# Side-chain swaps in a minibinder against a Crossiella N-acetyltransferase

The surface covered by the binder lay on a RimJ/RimL family N-acetyltransferase from Crossiella. It comprised a loop rich in proline and phenylalanine, neighbouring strands bearing tryptophan, valine and leucine, and a polar rim containing arginine. The binder was a 68-residue protein with an N-terminal loop and three helices.

Target sequence: MSLPVLRTDRLVLRPLTAGDEERLVTAFAGEGLDGSPYTSVDLADPEALRALLTMNLVEQRTDGLGHCVFEVDGVAAGFGHLSAFRQFPPPFLSMGWAIGGGYRGKGLATEAVQALLQHAHDTVGAPAVWALIHPDNLPSKRVAERAGFVNVGWQEKLGQSVEVHVSLRPSRTQPRRLVRT

Starting binder sequence: FNFTPKDEVEDAKLKKLIKKNKEAYDEFLELYDEKAEIAKKAPSGEEAMKMLKEGYREVRRKVLKKYL

The two are predicted to dock like this:
């Protein structure tokens, strides 16, 4: 099963499907750049965004991970993903997200990221979720901090320095002392 | 920091083990949570990253040894 449908106060996060390329191009159209996401793709460039989303559709997964659309009132407002994190092997995950310019500044990206983190930690059981964020992407760094990621340094990726953020699963260990008692 | 070819072999074993053995997975999570709590108190992000990587390797080793 792919990434399940997740619901928040204002969002539905649903699996990326065919046709979402155009819906998301619309969500990002005419907006200035909001800084680079974790990729070098210019999300305001419709052809570049289509190419990215076409590749993401090919990468859809059946293990509770994958790419999703963030919907507000049935309208595609952004997208994100949970994937295996190749730089830290299983069971660790990576996360990425982007929100269209008309939806920024309203806490929607934070809300989406919190829902993805809850799914990753509670349902998938990931002990850590990683996000690599370009230092220029101040909005995404702010979202990561608000959602509970901690900045743990930086690394080189594709010849560029990126900040490394991690969400560590809240302690699921019930005090074994209490269980024994 | 990049993992070694030995890490790649051990990681593949861990991945298979925790998919099939809930007890092994639960113990991995419990042990790693302990390492993560220590890393949250690191004096820098660089030290936190080092602690998380070393902690992962230690927990992976212990779980593989116990359940495999």
């Amino acid at each position: 099963m792919s990434l399940p449908v997740l619901r928040t106060d204002r969002l539905v996060l649903r699996p990326l499907t065919a046709g979402d390329e155009e819906r998301l191009v619309t969500a990002f159209a005419g907006e200035g750049l909001d800084g680079s996401p974790y990729t070098s793709v210019d999300l305001a460039d419709p052809e570049a965004l289509r190419a990215l989303l076409t590749m993401n559709l090919v990468e859809q997964r059946t293990d509770g991970l994958g790419h999703c659309v963030f919907e507000v009132d049935g309208v595609a407002a952004g997208f994100g993903h949970l994937s295996a994190f190749r730089q830290f092997p299983p069971p660790f995950l990576s996360m990425g997200w982007a929100i269209g310019g008309g939806y920024r500044g309203k806490g929607l990206a934070t809300e989406a990221v919190q829902a993805l983190l809850q799914h990753a930690h509670d349902t998938v059981g990931a002990p850590a979720v990683w996000a690599l964020i370009h230092p220029d992407n101040l909005p995404s760094k702010r979202v990561a901090e608000r959602a509970g990621f901690v900045n743990v340094g930086w690394q080189e990726k594709l010849g560029q320095s990126v900040e490394v953020h991690v969400s560590l699963r809240p302690s699921r260990t019930q005090p074994r002392r209490l269980v024994r008692t | 920091f990049n993992f070694t070819p030995k890490d790649e072999v051990e990681d593949a074993k861990l991945k298979k083990l925790i998919k099939k053995n809930k007890e092994a997975y639960d113990e991995f999570l419990e042990l790693y949570d302990e390492k993560a709590e220590i890393a949250k108190k690191a004096p820098s992000g660089e030290e936190a990253m080092k602690m998380l990587k070393e902690g992962y390797r230690e927990v992976r080793r212990k779980v593989l040894k116990k359940y495999l």

All structures and binding outcomes described here were computed predictions, not measurements. In the starting model, binder helix 1 lay along target Pro89, Pro90 and Pro91, helix 2 ran from that loop to target Leu168 and Arg169, and helix 3 covered the strands around target Trp130 and Val152. Each mutant was compared with its parent, the best design up to that point, and its swaps were carried forward only if it ranked higher.

## Gly45Ala

The binder bearing Gly45Ala was predicted to underperform the parent. Gly45, in helix 3, had grazed target Asn151, Val152 and Gly153, whereas the mutant could not be placed with confidence. The helix probably approached the target too closely here to accommodate even a methyl group, and glycine was retained.

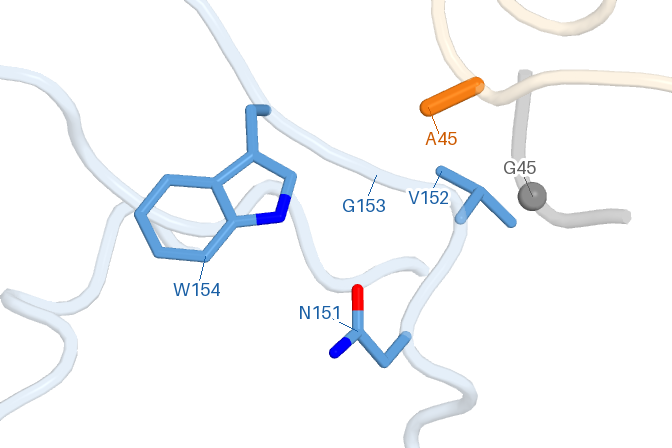
Gly45Ala beside target Asn151, Val152, Gly153 and Trp154, with the old side chain in gray, the new one in orange and target residues in blue. Here and below, any dashes link polar atoms that lie close in one sampled model; the discussion ignores those that don't recur across predictions.

## Met49Tyr/Tyr56Ile

With Met49Tyr/Tyr56Ile, predicted binding weakened. In the parent, Met49 rested on target Trp130 and Val164, and Tyr56 on target Pro89 and Phe92. The mutant had no reliable binding mode. A rigid ring may have fitted poorly in place of flexible methionine, or isoleucine may have fallen short of the loop, but the effects could not be separated. Neither swap was kept.

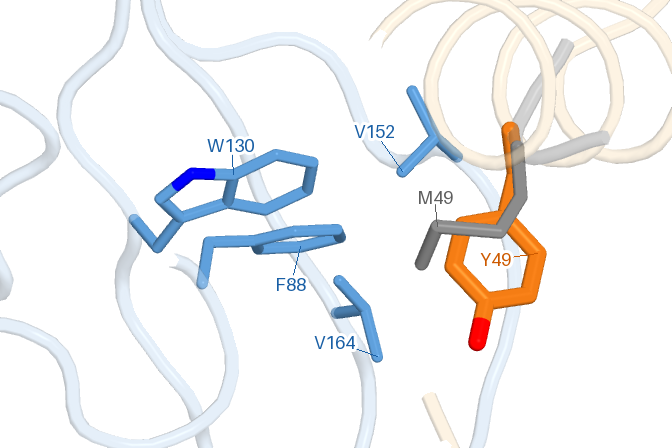
Met49Tyr with target Phe88, Trp130, Val152 and Val164.

## Leu29Phe

The modelled interface of Leu29Phe ranked below that of the parent, and the swap was dropped. Leu29, in helix 2, had lain against target Pro127 and Arg169, but the mutant's position was uncertain. Since phenylalanine is also hydrophobic, the loss suggested a constraint on size or shape.

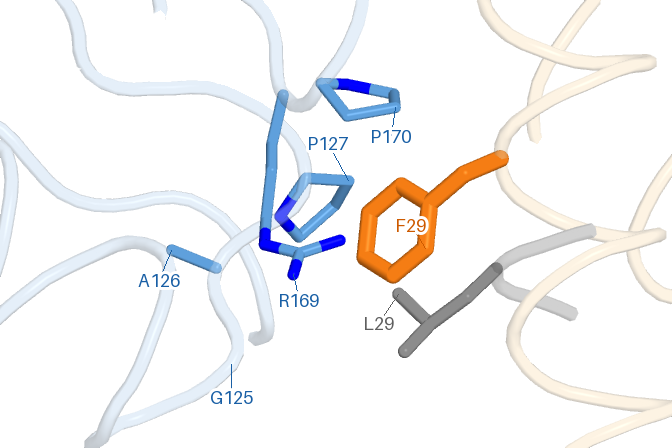
Leu29Phe with target Gly125, Ala126, Pro127, Arg169 and Pro170.

## Leu29Glu

With Leu29Glu, the computed affinity for the target fell. Glutamate could in principle have paired with target Arg169, yet no dependable complex emerged. Taken with the phenylalanine result, this implied that the patch at target Pro127 suited a nonpolar side chain of moderate size. Leucine stayed.

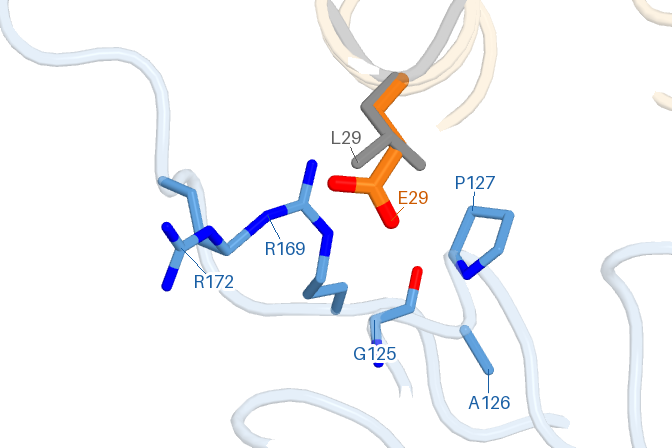
Leu29Glu laid onto the parent's pose, near target Pro127, Arg169 and Arg172.

## Ala48Met

According to the prediction, Ala48Met made the binder far better at holding the target. Alanine in helix 3 had reached only target Val152, while methionine covered both Val150 and Val152. Its long, flexible side chain probably filled vacant space over these hydrophobic strand residues. Elsewhere, binder Phe1 gained a backbone hydrogen bond to target Gln155. This mutant became the parent.

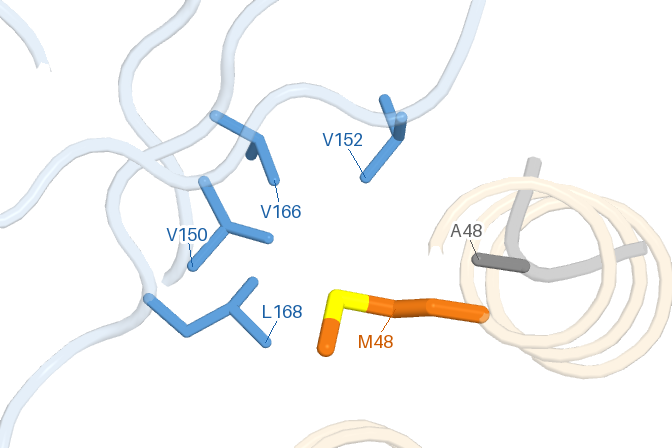
Ala48Met with target Val150, Val152, Val166 and Leu168.

## Tyr32Phe

Tyr32Phe strengthened predicted binding and was carried forward. Either ring, projecting from helix 2, sat against target Phe92 and Pro127, and binder Phe3 lost its contact with target Pro89, so the contacts alone did not explain the gain. One possibility was that removing the hydroxyl avoided the cost of burying a polar group among nonpolar neighbours.

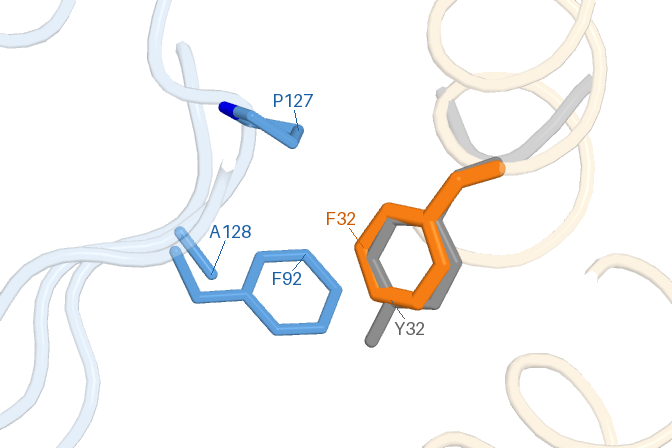
Tyr32Phe with target Phe92, Pro127 and Ala128.

## Phe3Lys

The binder bearing Phe3Lys performed much like the parent in the prediction. Phe3, in the N-terminal loop, had leaned on target Phe88, whereas lysine only brushed target Arg86 and Gln87. That aromatic contact therefore seemed dispensable, although the swap offered no advantage and was not adopted.

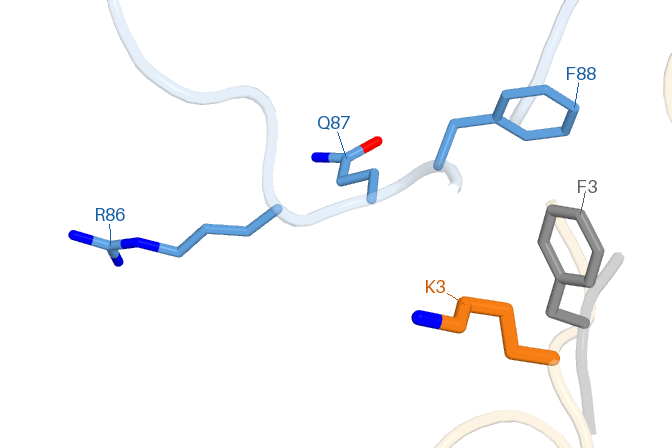
Phe3Lys with target Arg86, Gln87 and Phe88.

## Lys15Glu

With Lys15Glu, modelled binding held steady, and the parent was retained. Both side chains reached from helix 1 to target Pro90. Tolerance of a charge reversal suggested that this contact relied on the methylene groups common to lysine and glutamate.

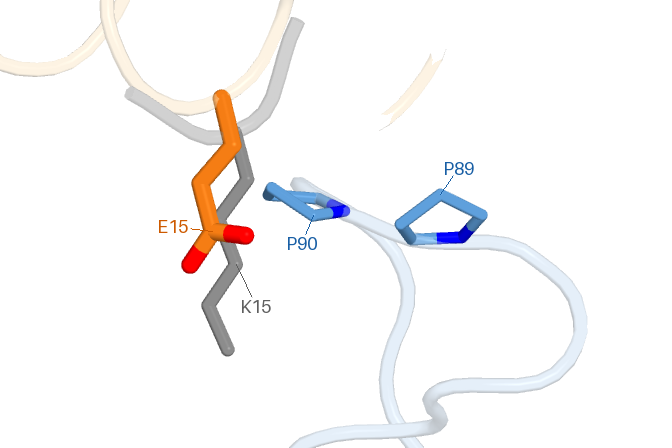
Lys15Glu with target Pro89 and Pro90.

## Phe1Met

The predicted interface of Phe1Met was about as good as the parent's. Phe1 nestled against target Phe85, Phe88 and Trp130. Methionine preserved these contacts and the backbone hydrogen bond to target Gln155, and also touched Gln87. A flexible hydrophobic side chain could apparently stand in for the ring, but without a gain Phe1 remained.

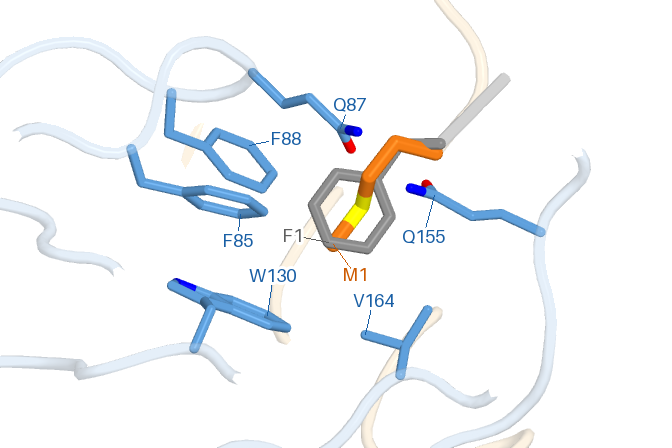
Phe1Met with target Phe85, Gln87, Phe88, Trp130 and Gln155.

## Phe1Tyr/Lys40Tyr

With Phe1Tyr/Lys40Tyr, predicted affinity fell sharply, and both swaps were discarded. Tyr1 made no lasting contact with the target, giving up the aromatic cluster and the bond to Gln155. In helix 2, Tyr40 still lay against target Leu168, but hydrogen-bonded to its backbone, whereas lysine had bonded to that of Arg169. Binder Glu37 also lost its hydrogen bond to target Ser171. A hydroxyl may have been unwelcome in the aromatic cluster, although either swap could have caused the decline.

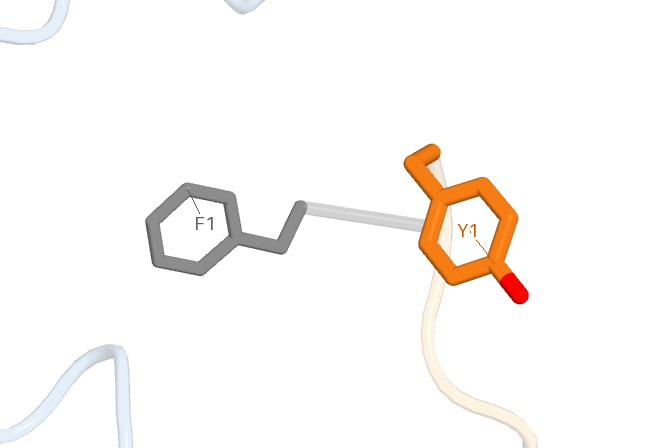
Phe1Tyr, with the parent laid onto the mutant's pose and no target residue near enough to be drawn.

## Phe1Asp/Asp11Phe

In the prediction, Phe1Asp/Asp11Phe made the binder worse at holding the target, so the parent stood. Asp1 lost the contacts with target Phe85, Phe88, Trp130 and Gln155, while Phe11 in helix 1 met target Pro89 as aspartate had. A small, charged side chain would be expected to match the aromatic cluster poorly.

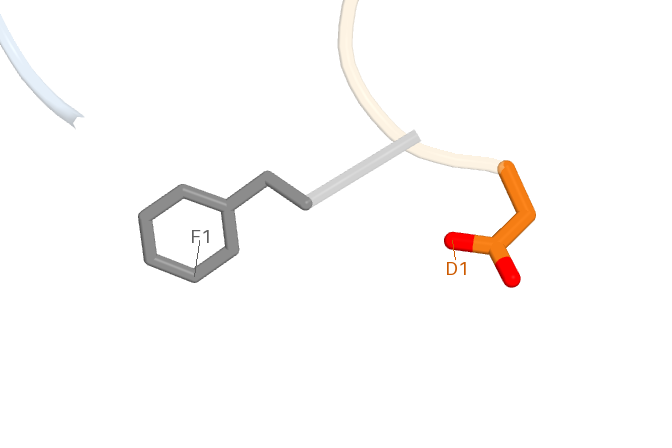
Phe1Asp, with the parent superimposed on the mutant's pose and no target residue within drawing range.

## Asp11Phe

Asp11Phe alone left predicted binding essentially unchanged and was not kept. Both residues contacted target Pro89, and the larger ring found no further partner. This neutral result pointed to Phe1Asp as the likely source of the preceding double mutant's loss.

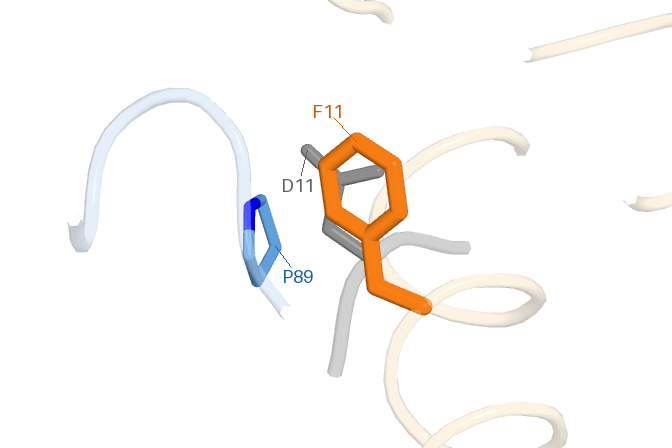
Asp11Phe with target Pro89.

## Gly45Phe

The binder bearing Gly45Phe was predicted to underperform the parent by a wide margin. Glycine had just skimmed target Asn151 and Val152, and the mutant yielded no trustworthy placement. Together with Gly45Ala, this supported the inference that helix 3 had no room for a side chain here. Glycine was again retained.

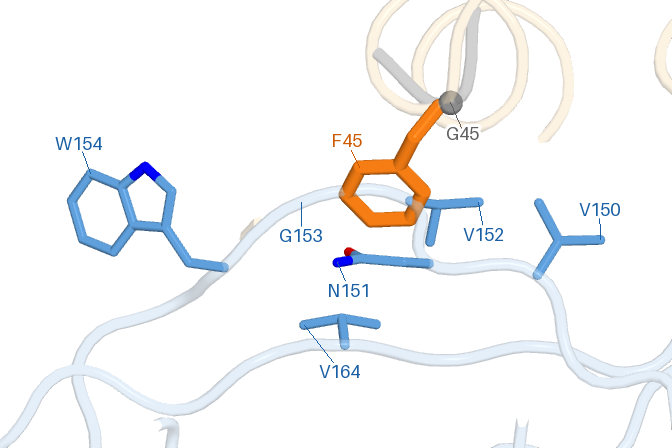
Gly45Phe laid onto the parent's pose, near target Asn151, Val152, Gly153 and Trp154.

## Glu37Leu

With Glu37Leu, computed binding weakened, and the swap was rejected. Glu37 in helix 2 had formed a hydrogen bond with target Ser171, which leucine scarcely reached. Binder Ile18 also lost contact with target Pro90. This part of the rim appeared to favor a hydrogen-bonding partner over added hydrophobic surface.

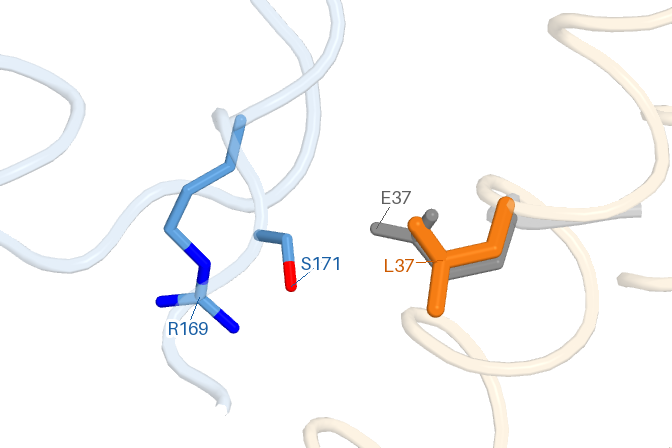
Glu37Leu with target Arg169 and Ser171.

## Asp11Met/Lys53Met

The modelled interface of Asp11Met/Lys53Met ranked above that of the parent, and both swaps were carried forward. Met11 maintained the contact with target Pro89. In helix 3, Met53 settled against target Phe88, whereas Lys53 had no persistent contact in this parent. Binder Phe1, Leu29 and Glu30 gained packing against target Gln155, Arg176 and Arg177, respectively, while binder Tyr56 lost target Pro89. Better nonpolar coverage of the loop was a plausible explanation, but neither swap was tested alone.

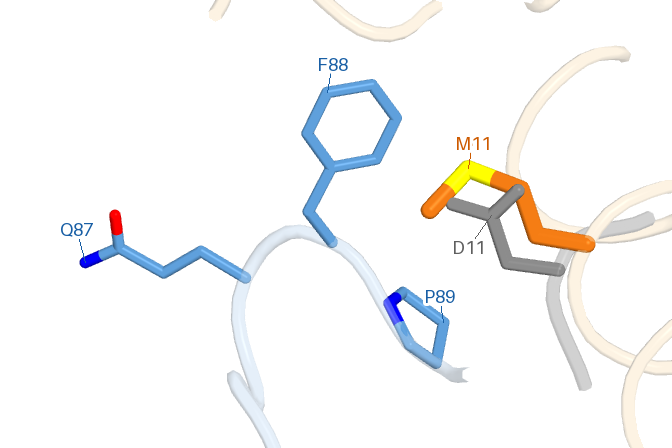
Asp11Met with target Gln87, Phe88 and Pro89.

## Phe32Tyr/Met49Val

With Phe32Tyr/Met49Val, the expected affinity dropped steeply, and the parent was kept. Tyr32 retained the contacts with target Phe92 and Pro127, but Val49 touched only Val152, where methionine had also reached Trp130. Binder Phe1, Phe3 and Ile18 lost target Phe85, Phe88 and Pro90, respectively. New contacts from binder Leu52 to Trp130, and from Phe3 and Met53 to Pro89, evidently did not compensate. Undoing the favorable Tyr32Phe swap probably contributed, and the shorter, branched valine may have added to the loss.

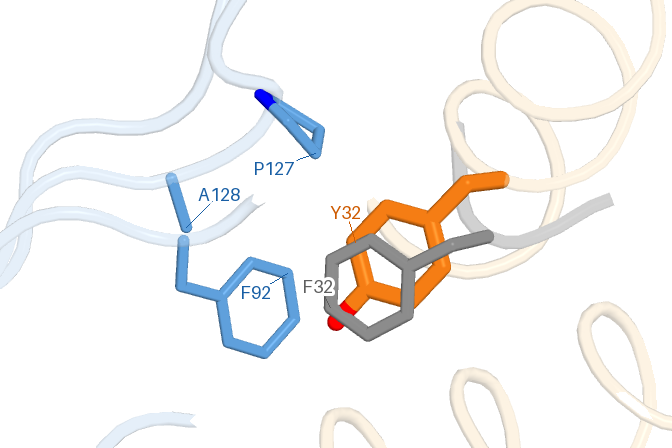
Phe32Tyr with target Phe92, Pro127 and Ala128.

## Phe3Tyr/Lys20Glu

According to the prediction, Phe3Tyr/Lys20Glu loosened the binder's hold on the target, and neither swap was adopted. Tyr3 exchanged the contact with target Phe88 for packing against Gln87 and a hydrogen bond to its backbone. Position 20, in helix 1, had no stable target contact before or after. Binder Leu29 and Glu30 lost their packing against target Arg176 and Arg177. Because Phe3Lys had given up Phe88 without penalty, that loss alone was an unlikely explanation, and the responsible swap remained unresolved.

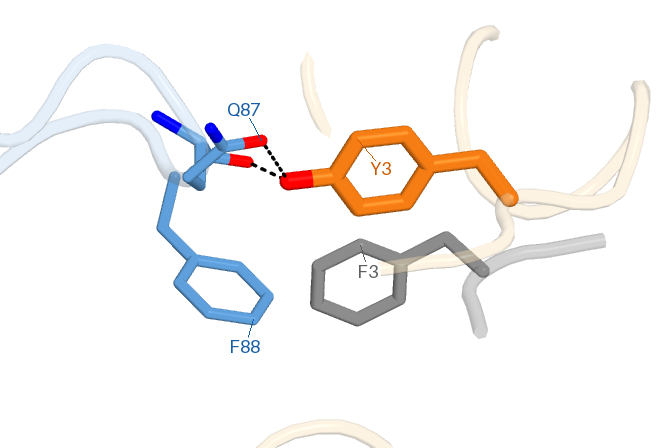
Phe3Tyr with target Gln87 and Phe88.

## Asp11Met/Tyr32Phe/Ala48Met/Lys53Met and the target's preferences

The best design overall carried Asp11Met/Tyr32Phe/Ala48Met/Lys53Met. It was predicted to bind far better than the starting design, with a confidently modelled interface.

Final binder sequence: FNFTPKDEVEMAKLKKLIKKNKEAYDEFLELFDEKAEIAKKAPSGEEMMKMLMEGYREVRRKVLKKYL

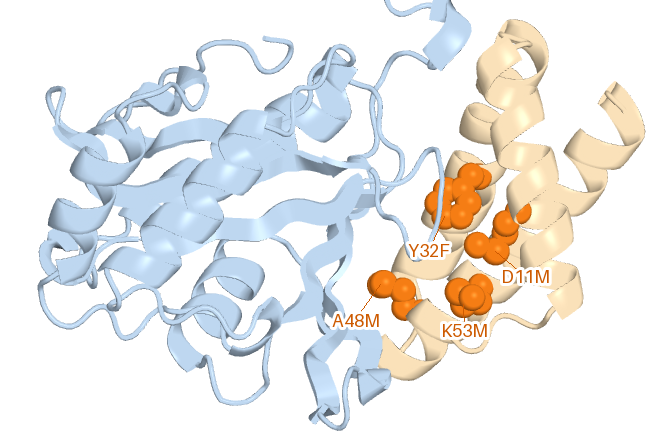
The whole final complex, with the target in pale blue, the binder in pale orange and side chains that differ from the start as orange spheres.

The predictions favored a hydrophobic core with closely matched shapes. On the binder, this meant methionine at position 48 over target Val150 and Val152, which gave the largest gain, phenylalanine at 32 against target Phe92 and Pro127, and leucine at 29 beside Pro127. Binder position 1 suited phenylalanine or methionine against target Phe85, Phe88 and Trp130. Methionines at 11 and 53 were favored as a pair along target Pro89 and Phe88. Retaining binder Met49 over Trp130 and Tyr56 over Phe92 was also supported, although only by double mutants.

At the rim, the predictions favored a hydrogen bond from binder Glu37 to target Ser171. The final model also paired binder Asp33 with target Arg169 and Arg176, and Glu30 with Arg177, but neither acidic residue was varied. Binder positions 3, 11 and 15 each tolerated a substantial change in chemistry. The predictions argued against adding a side chain at Gly45, placing a ring or a negative charge at 29, restoring the hydroxyl at 32 or making 37 nonpolar, and, less directly, against polar groups at position 1.